The target is a DUF2188 domain-containing protein from Rhizobium, and the sequence used here may represent a single domain of it. The site combines β-strand residues with a helical surface rich in alanine.

Target sequence: MQYKEGVSFIAKREVFHSSPSQEGWKVTSGGKTISTHKTQAEAEGAATAAGRAAHNKGALAQAVLHRSDGTIREERTYGDDPRKTPG

Starting binder, a nanobody (VHH): EVQLVESGGGLVEAGGSLRLSCVASGLIFSLFDMAWFRQVPGQEREFVSHIRGSDGSTYYADSVKGRFTISRDNAKNAMYLQMNELKPDDTAVYYCAADFGVDSDYPSESNYAFWGQGTQVTVSS

Predicted starting complex, target first:
Amino acid sequence: MQYKEGVSFIAKREVFHSSPSQEGWKVTSGGKTISTHKTQAEAEGAATAAGRAAHNKGALAQAVLHRSDGTIREERTYGDDPRKTPG
Amino acid sequence: EVQLVESGGGLVEAGGSLRLSCVASGLIFSLFDMAWFRQVPGQEREFVSHIRGSDGSTYYADSVKGRFTISRDNAKNAMYLQMNELKPDDTAVYYCAADFGVDSDYPSESNYAFWGQGTQVTVSS
């Protein structure tokens, strides 16, 4: 594993959670609710859209998609492109 | 569910004025930077203006400075674009866009997570 020592700035890290709420689903970032949704699918779409937008602005971005019981179903990291894997 | 709904478009003579509105739901509006983009068929979306959620500061594309004014009313979950001295080159579909964060300084459509359906503005000579 190679450590990348040439980075000249600290990239922002943005994490967007889609998770259940009392009246449906929500997206949170930094502990704040930023949007509300009726369905899991809508919340997941919003969290991934926010993560992709944050990555396009230069942040290290993640979407963390929760199940209805609150456990993590999936984590998506934006910034790595698996299509460039040599092996 | 996040919805951004534009209104106020229409046909207007050159030199005239229009006011566009964008009403948002499903997001905590004051936490979002809001923007207007526009698109002529066959061209990429062009940045028009944005207004920050944190302090209300505004930014305009050079092509509209002095003629367009962006504003927001957080109590109504609404953003507005006052368009004065309209020119035929302002003819486009105008889109409302939203992004979470105070760092949305770049006038690129890829910076915005949520979008409306657009409203048509047509300026006749």
């Amino acid at each position: 594993m190679q450590y990348k020592e040439g980075v000249s700035f600290i990239a922002k890290r943005e994490v967007f959670h889609s998770s259940p709420s009392q009246e449906g689903w929500k997206v949170t970032s930094g502990g704040k609710t930023i949007s509300t949704h009726k369905t899991q699918a809508e919340a997941e779409g919003a969290a991934t859209a926010a993560g992709r937008a944050a990555h396009n602005k230069g942040a290290l971005a993640q979407a963390v998609l929760h199940r209805s019981d609150g456990t993590i179903r999936e984590e998506r990291t934006y910034g790595d492109d698996p299509r460039k894997t040599p092996g | 569910e996040v919805q951004l709904v534009e209104s106020g478009g229409g046909l207007v003579e050159a030199g005239g004025s229009l006011r566009l509105s964008c009403v948002a739901s499903g997001l905590i509006f004051s936490l979002f930077d809001m923007a207007w983009f526009r698109q002529v068929p066959g061209q990429e979306r062009e940045f028009v203006s944005h207004i920050r959620g944190s302090d209300g500061s505004t930014y305009y594309a050079d092509s509209v400075k002095g003629r367009f004014t962006i504003s927001r009313d957080n109590a109504k979950n609404a953003m507005y674009l006052q368009m004065n001295e309209l020119k035929p080159d302002d003819t486009a579909v105008y889109y409302c866009a939203a992004d979470f964060g105070v760092d949305s300084d770049y006038p690129s459509e890829s910076n915005y997570a949520f979008w409306g359906q657009g409203t048509q503005v047509t300026v006749s000579s």

Residues are numbered sequentially along each chain, not by an antibody scheme. Every structure and every judgment about binding comes from a predicted interface, not from measurement.

In the starting model, binder Glu1 and Gly26 form backbone-to-backbone hydrogen bonds with target Thr36, as Ile28 does with target Ile34. The CDR1 residues Ile28, Leu31 and Phe32 gather around target Ile34, joined by Phe100 of CDR3. Elsewhere in CDR3, Ala113 and Phe114 rest on target Ala49 and Ala46, Ser110 meets target Asn56, and Asp99 and Asn111 engage target Lys57. Each variant is compared with its parent, the best design up to that point.

Phe100Ile, in CDR3, leaves the modelled interaction about the same and is not kept. Phenylalanine touches target Phe16, Ser29 and Ile34, and isoleucine retains Phe16 and Ile34. An aliphatic side chain apparently serves this largely nonpolar patch as well as a ring does.

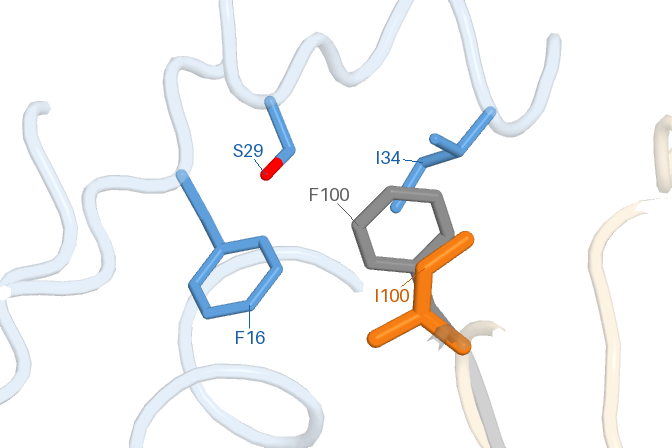
Phe100Ile, with the old side chain in gray, the new one in orange, and target Phe16, Ser29 and Ile34 in blue. Dashes in these pictures mark polar contacts in a single prediction; the text goes by what most predictions agree on, which may be fewer bonds.

Leu31Pro, in CDR1, is computed to be strongly unfavorable. Leucine lies against target Ile34, whereas the proline variant cannot be placed reliably on the target. Proline restricts the backbone and lacks an amide hydrogen, so it may distort the loop that pairs with the target strand.

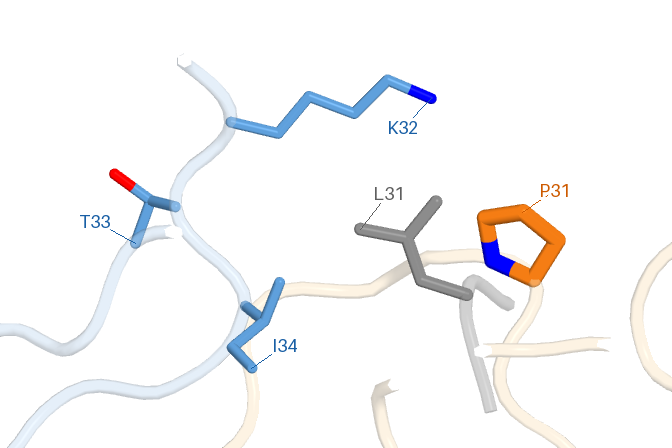
Leu31Pro laid onto the parent's pose, beside target Lys32, Thr33 and Ile34.

With Asp103Lys, in CDR3, predicted binding is essentially unchanged, and the parent stays. The aspartate only grazes target Lys12, and its replacement puts a positive charge near that lysine. Tolerance of a charge reversal suggests that this position is peripheral.

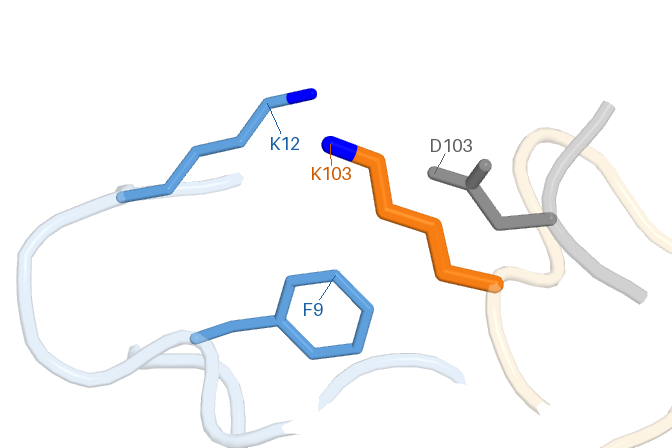
Asp103Lys with target Phe9 and Lys12.

Tyr112Leu, also in CDR3, underperforms in silico. The tyrosine makes only marginal contact with target Ala53, yet the variant has no dependable binding mode. The contacts do not explain this loss, though the ring may help to shape CDR3 itself.

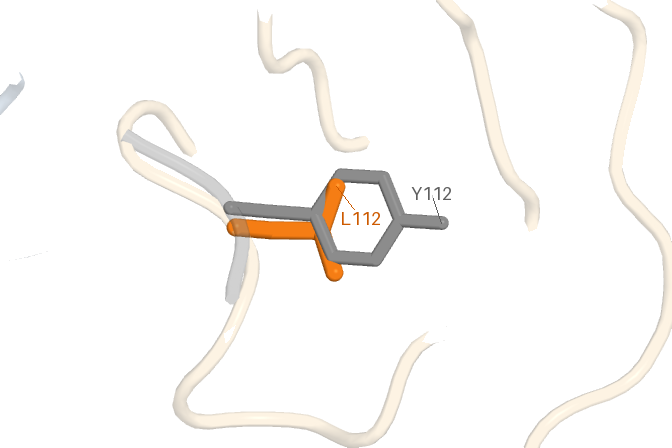
Tyr112Leu, with no target residue near enough to be drawn.

The CDR3 mutation Asp99Tyr makes the modelled interaction weaker. Aspartate forms a salt bridge with target Lys57, which a neutral tyrosine cannot reproduce, and the variant's placement becomes uncertain. Lost charge pairing is a likely cause, although the added bulk could also matter.

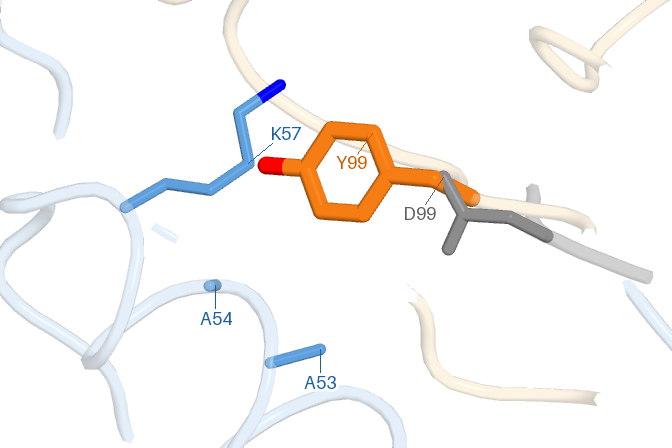
Asp99Tyr with target Ala53, Ala54 and Lys57.

The Phe100Glu variant is far less likely to bind, by the model. No credible complex replaces the one in which the ring covers target Phe16, Ser29 and Ile34. Since isoleucine is tolerated here, the probable difficulty is the cost of burying a carboxylate against nonpolar side chains.

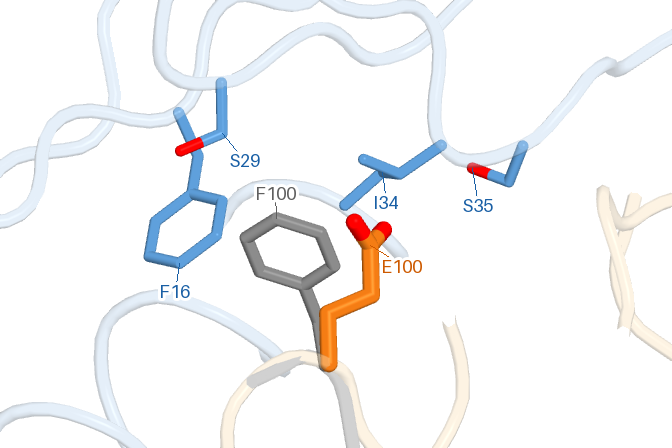
Phe100Glu superposed on the parent's pose, with target Phe16, Ser29, Ile34 and Ser35.

Phe32Ile, in CDR1, underperforms by a wide margin in silico. The parent's ring sits against target Ile34, and with isoleucine the model finds no convincing arrangement. Hydrophobicity alone seems insufficient, perhaps because a shorter, β-branched side chain cannot fill the space of a flat ring.

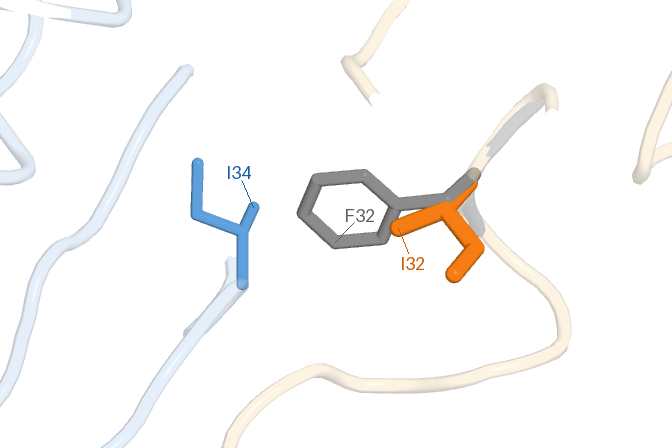
Phe32Ile laid onto the parent's pose, next to target Ile34.

Ile28Thr, in CDR1, is computed to be favorable, and this variant becomes the parent. Threonine preserves both the backbone pairing and the packing with target Ile34, and adds a hydrogen bond to the backbone of target Thr33. Elsewhere, binder Asp99 gains packing against target Lys57, while binder Leu31 loses its contact with Ile34. The benefit plausibly comes from keeping a β-branched shape while offering a hydroxyl to the polar backbone of the strand.

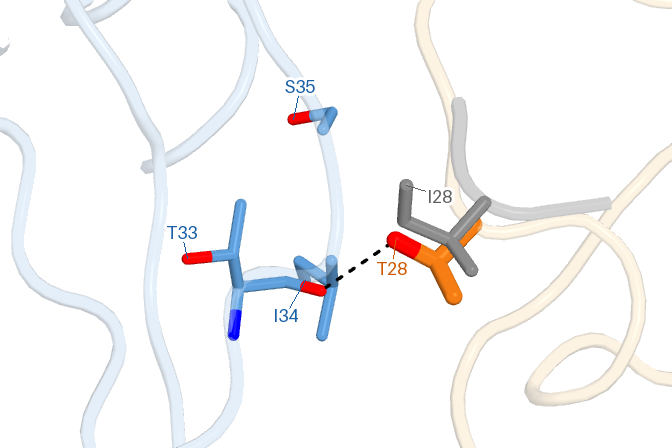
Ile28Thr with target Thr33, Ile34 and Ser35.

On the Thr28 parent, Asp99Phe makes the modelled interaction much weaker. Aspartate both lies against target Lys57 and pairs with its charge, whereas the phenylalanine variant has no well-defined position on the target. Both aromatic replacements thus point to a preference for a small acidic residue, without separating size from charge.

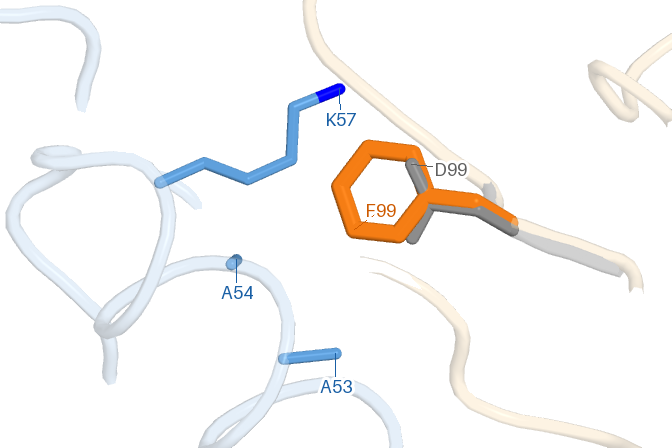
Asp99Phe with target Ala53, Ala54 and Lys57.

Phe100Gly is computed to be highly unfavorable. It removes the side chain that reaches target Phe16, Ser29 and Ile34, and the predicted complex becomes unreliable. Glycine presumably leaves the patch uncovered and may also make CDR3 more flexible.

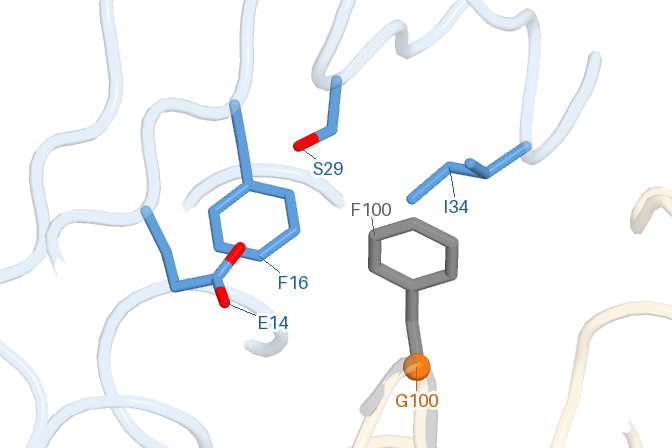
Phe100Gly overlaid on the parent's pose, with target Glu14, Phe16, Ser29 and Ile34.

By the model, Thr28Phe makes the nanobody much less likely to bind. Threonine hydrogen-bonds to the target backbone at Thr33 and Ile34, but no trustworthy contacts can be assigned to phenylalanine. The starting isoleucine also lacks a hydroxyl and still pairs with the strand, so the size of the ring is probably part of the problem.

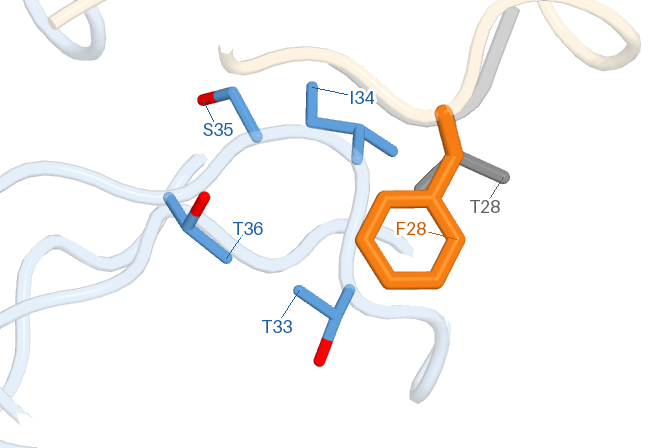
Thr28Phe with target Thr33, Ile34, Ser35 and Thr36.

Asn111Tyr, in CDR3, outperforms the parent in silico and is carried forward alongside Thr28. Asparagine contacts target Lys57, while tyrosine extends across both Asn56 and Lys57. Binder Asp99 gives up its packing on Lys57 but keeps the salt bridge. An aromatic ring can lie along the methylene groups of polar side chains, and this broader coverage may account for the gain.

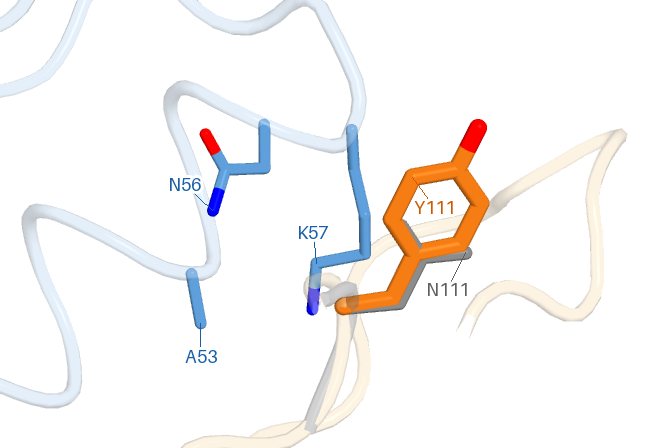
Asn111Tyr with target Ala53, Asn56 and Lys57.

With Phe114Leu, in CDR3, the modelled interaction gets far weaker. Phenylalanine rests on target Ala46, and the leucine variant does not settle into a reliable complex. Alanine presents little side chain, so a broad ring may be needed to reach and cover this part of the helix.

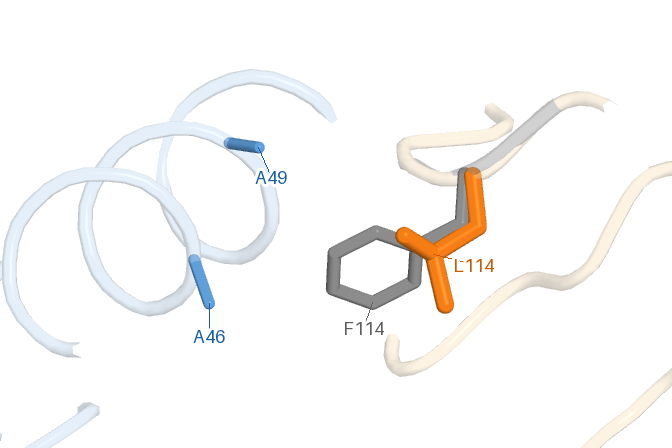
Phe114Leu laid onto the parent's pose, with target Ala46 and Ala49.

Phe100Leu is computed to be favorable and joins Thr28 and Tyr111 in the parent. Before the mutation, Phe100 touches target Phe16, Ser29 and Ile34, and its backbone hydrogen-bonds to target Lys57. Leucine keeps only the packing on Ile34, so the contacts do not explain the improvement. It may simply fit more easily between its neighbors. Isoleucine was tried on an earlier parent, which prevents a direct comparison of the two isomers.

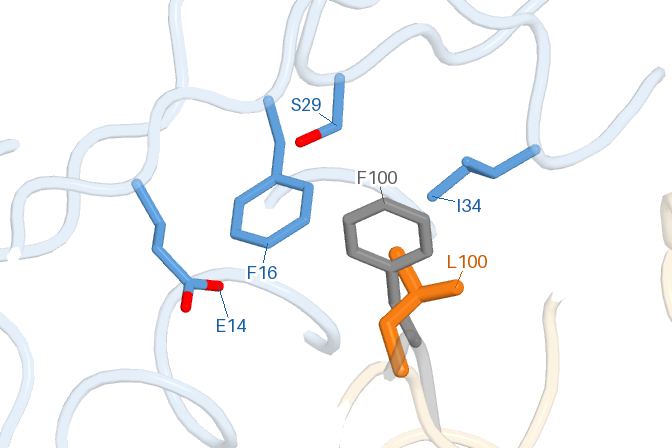
Phe100Leu with target Glu14, Phe16, Ser29 and Ile34.

Leu31Asn underperforms severely in silico. In the current parent, leucine lies against target Lys32 and Ile34, whereas the asparagine variant cannot be positioned with any certainty. A polar amide is probably a poor partner for isoleucine and the aliphatic stem of lysine. The earlier proline result may likewise partly reflect the loss of leucine's nonpolar reach.

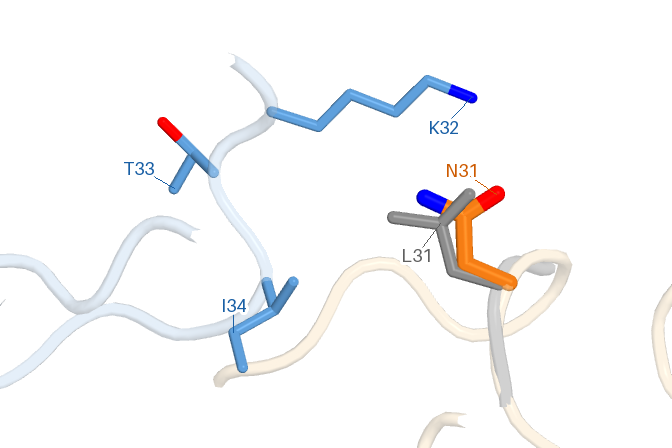
Leu31Asn superposed on the parent's pose, with target Lys32, Thr33 and Ile34.

The Phe32Tyr variant is less likely to bind, by the model, and is not kept. Tyrosine maintains the ring's packing on target Ile34 and adds a hydrogen bond to that residue's backbone, so the contacts alone do not account for the decline. One possibility is that the new bond fails to repay the cost of removing water from the hydroxyl.

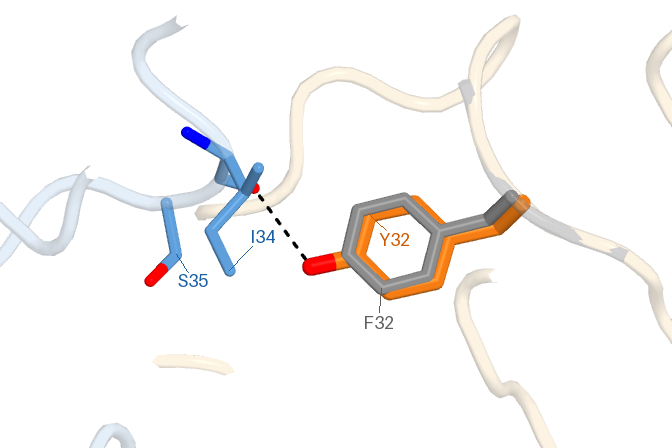
Phe32Tyr with target Ile34 and Ser35.

The best design overall is Ile28Thr/Phe100Leu/Asn111Tyr. It far outperforms the starting nanobody in silico, and its interface is predicted with confidence.

Final sequence: EVQLVESGGGLVEAGGSLRLSCVASGLTFSLFDMAWFRQVPGQEREFVSHIRGSDGSTYYADSVKGRFTISRDNAKNAMYLQMNELKPDDTAVYYCAADLGVDSDYPSESYYAFWGQGTQVTVSS

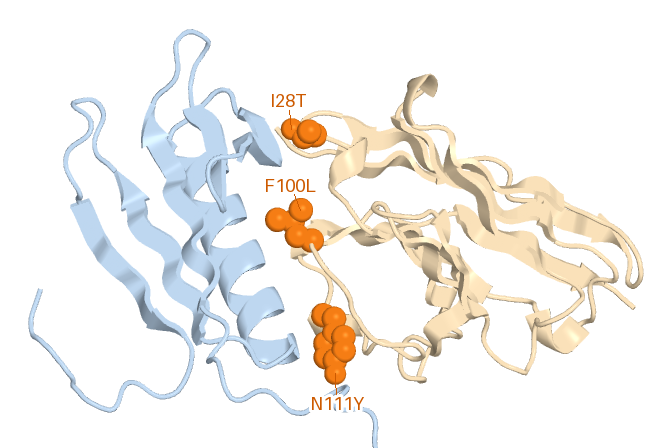
The whole final complex, with the target in pale blue, the binder in pale orange, and the side chains that differ from the start as orange spheres.

The predictions favor a binder that pairs its backbone with the target strand at Ile34 and Thr36 and surrounds Ile34 with nonpolar side chains. Among the residues tried, binder position 28 does best with threonine, which is compact and can bond to the target backbone. Position 31 prefers leucine and position 32 phenylalanine. Position 100 needs a substantial hydrophobic side chain but not a ring, with leucine preferred to phenylalanine. On the helical surface, the model favors binder Asp99 opposite target Lys57, Tyr111 across target Asn56 and Lys57, and Phe114 over target Ala46. Binder Tyr112 is worth retaining despite its slight contact, while position 103 accepts either charge.

The changes predicted to weaken binding, and so best avoided, are a bulky ring at binder position 28, proline or asparagine at 31, isoleucine or tyrosine at 32, an aromatic in place of the acid at 99, glutamate or glycine at 100, and leucine in place of the rings at 112 and 114.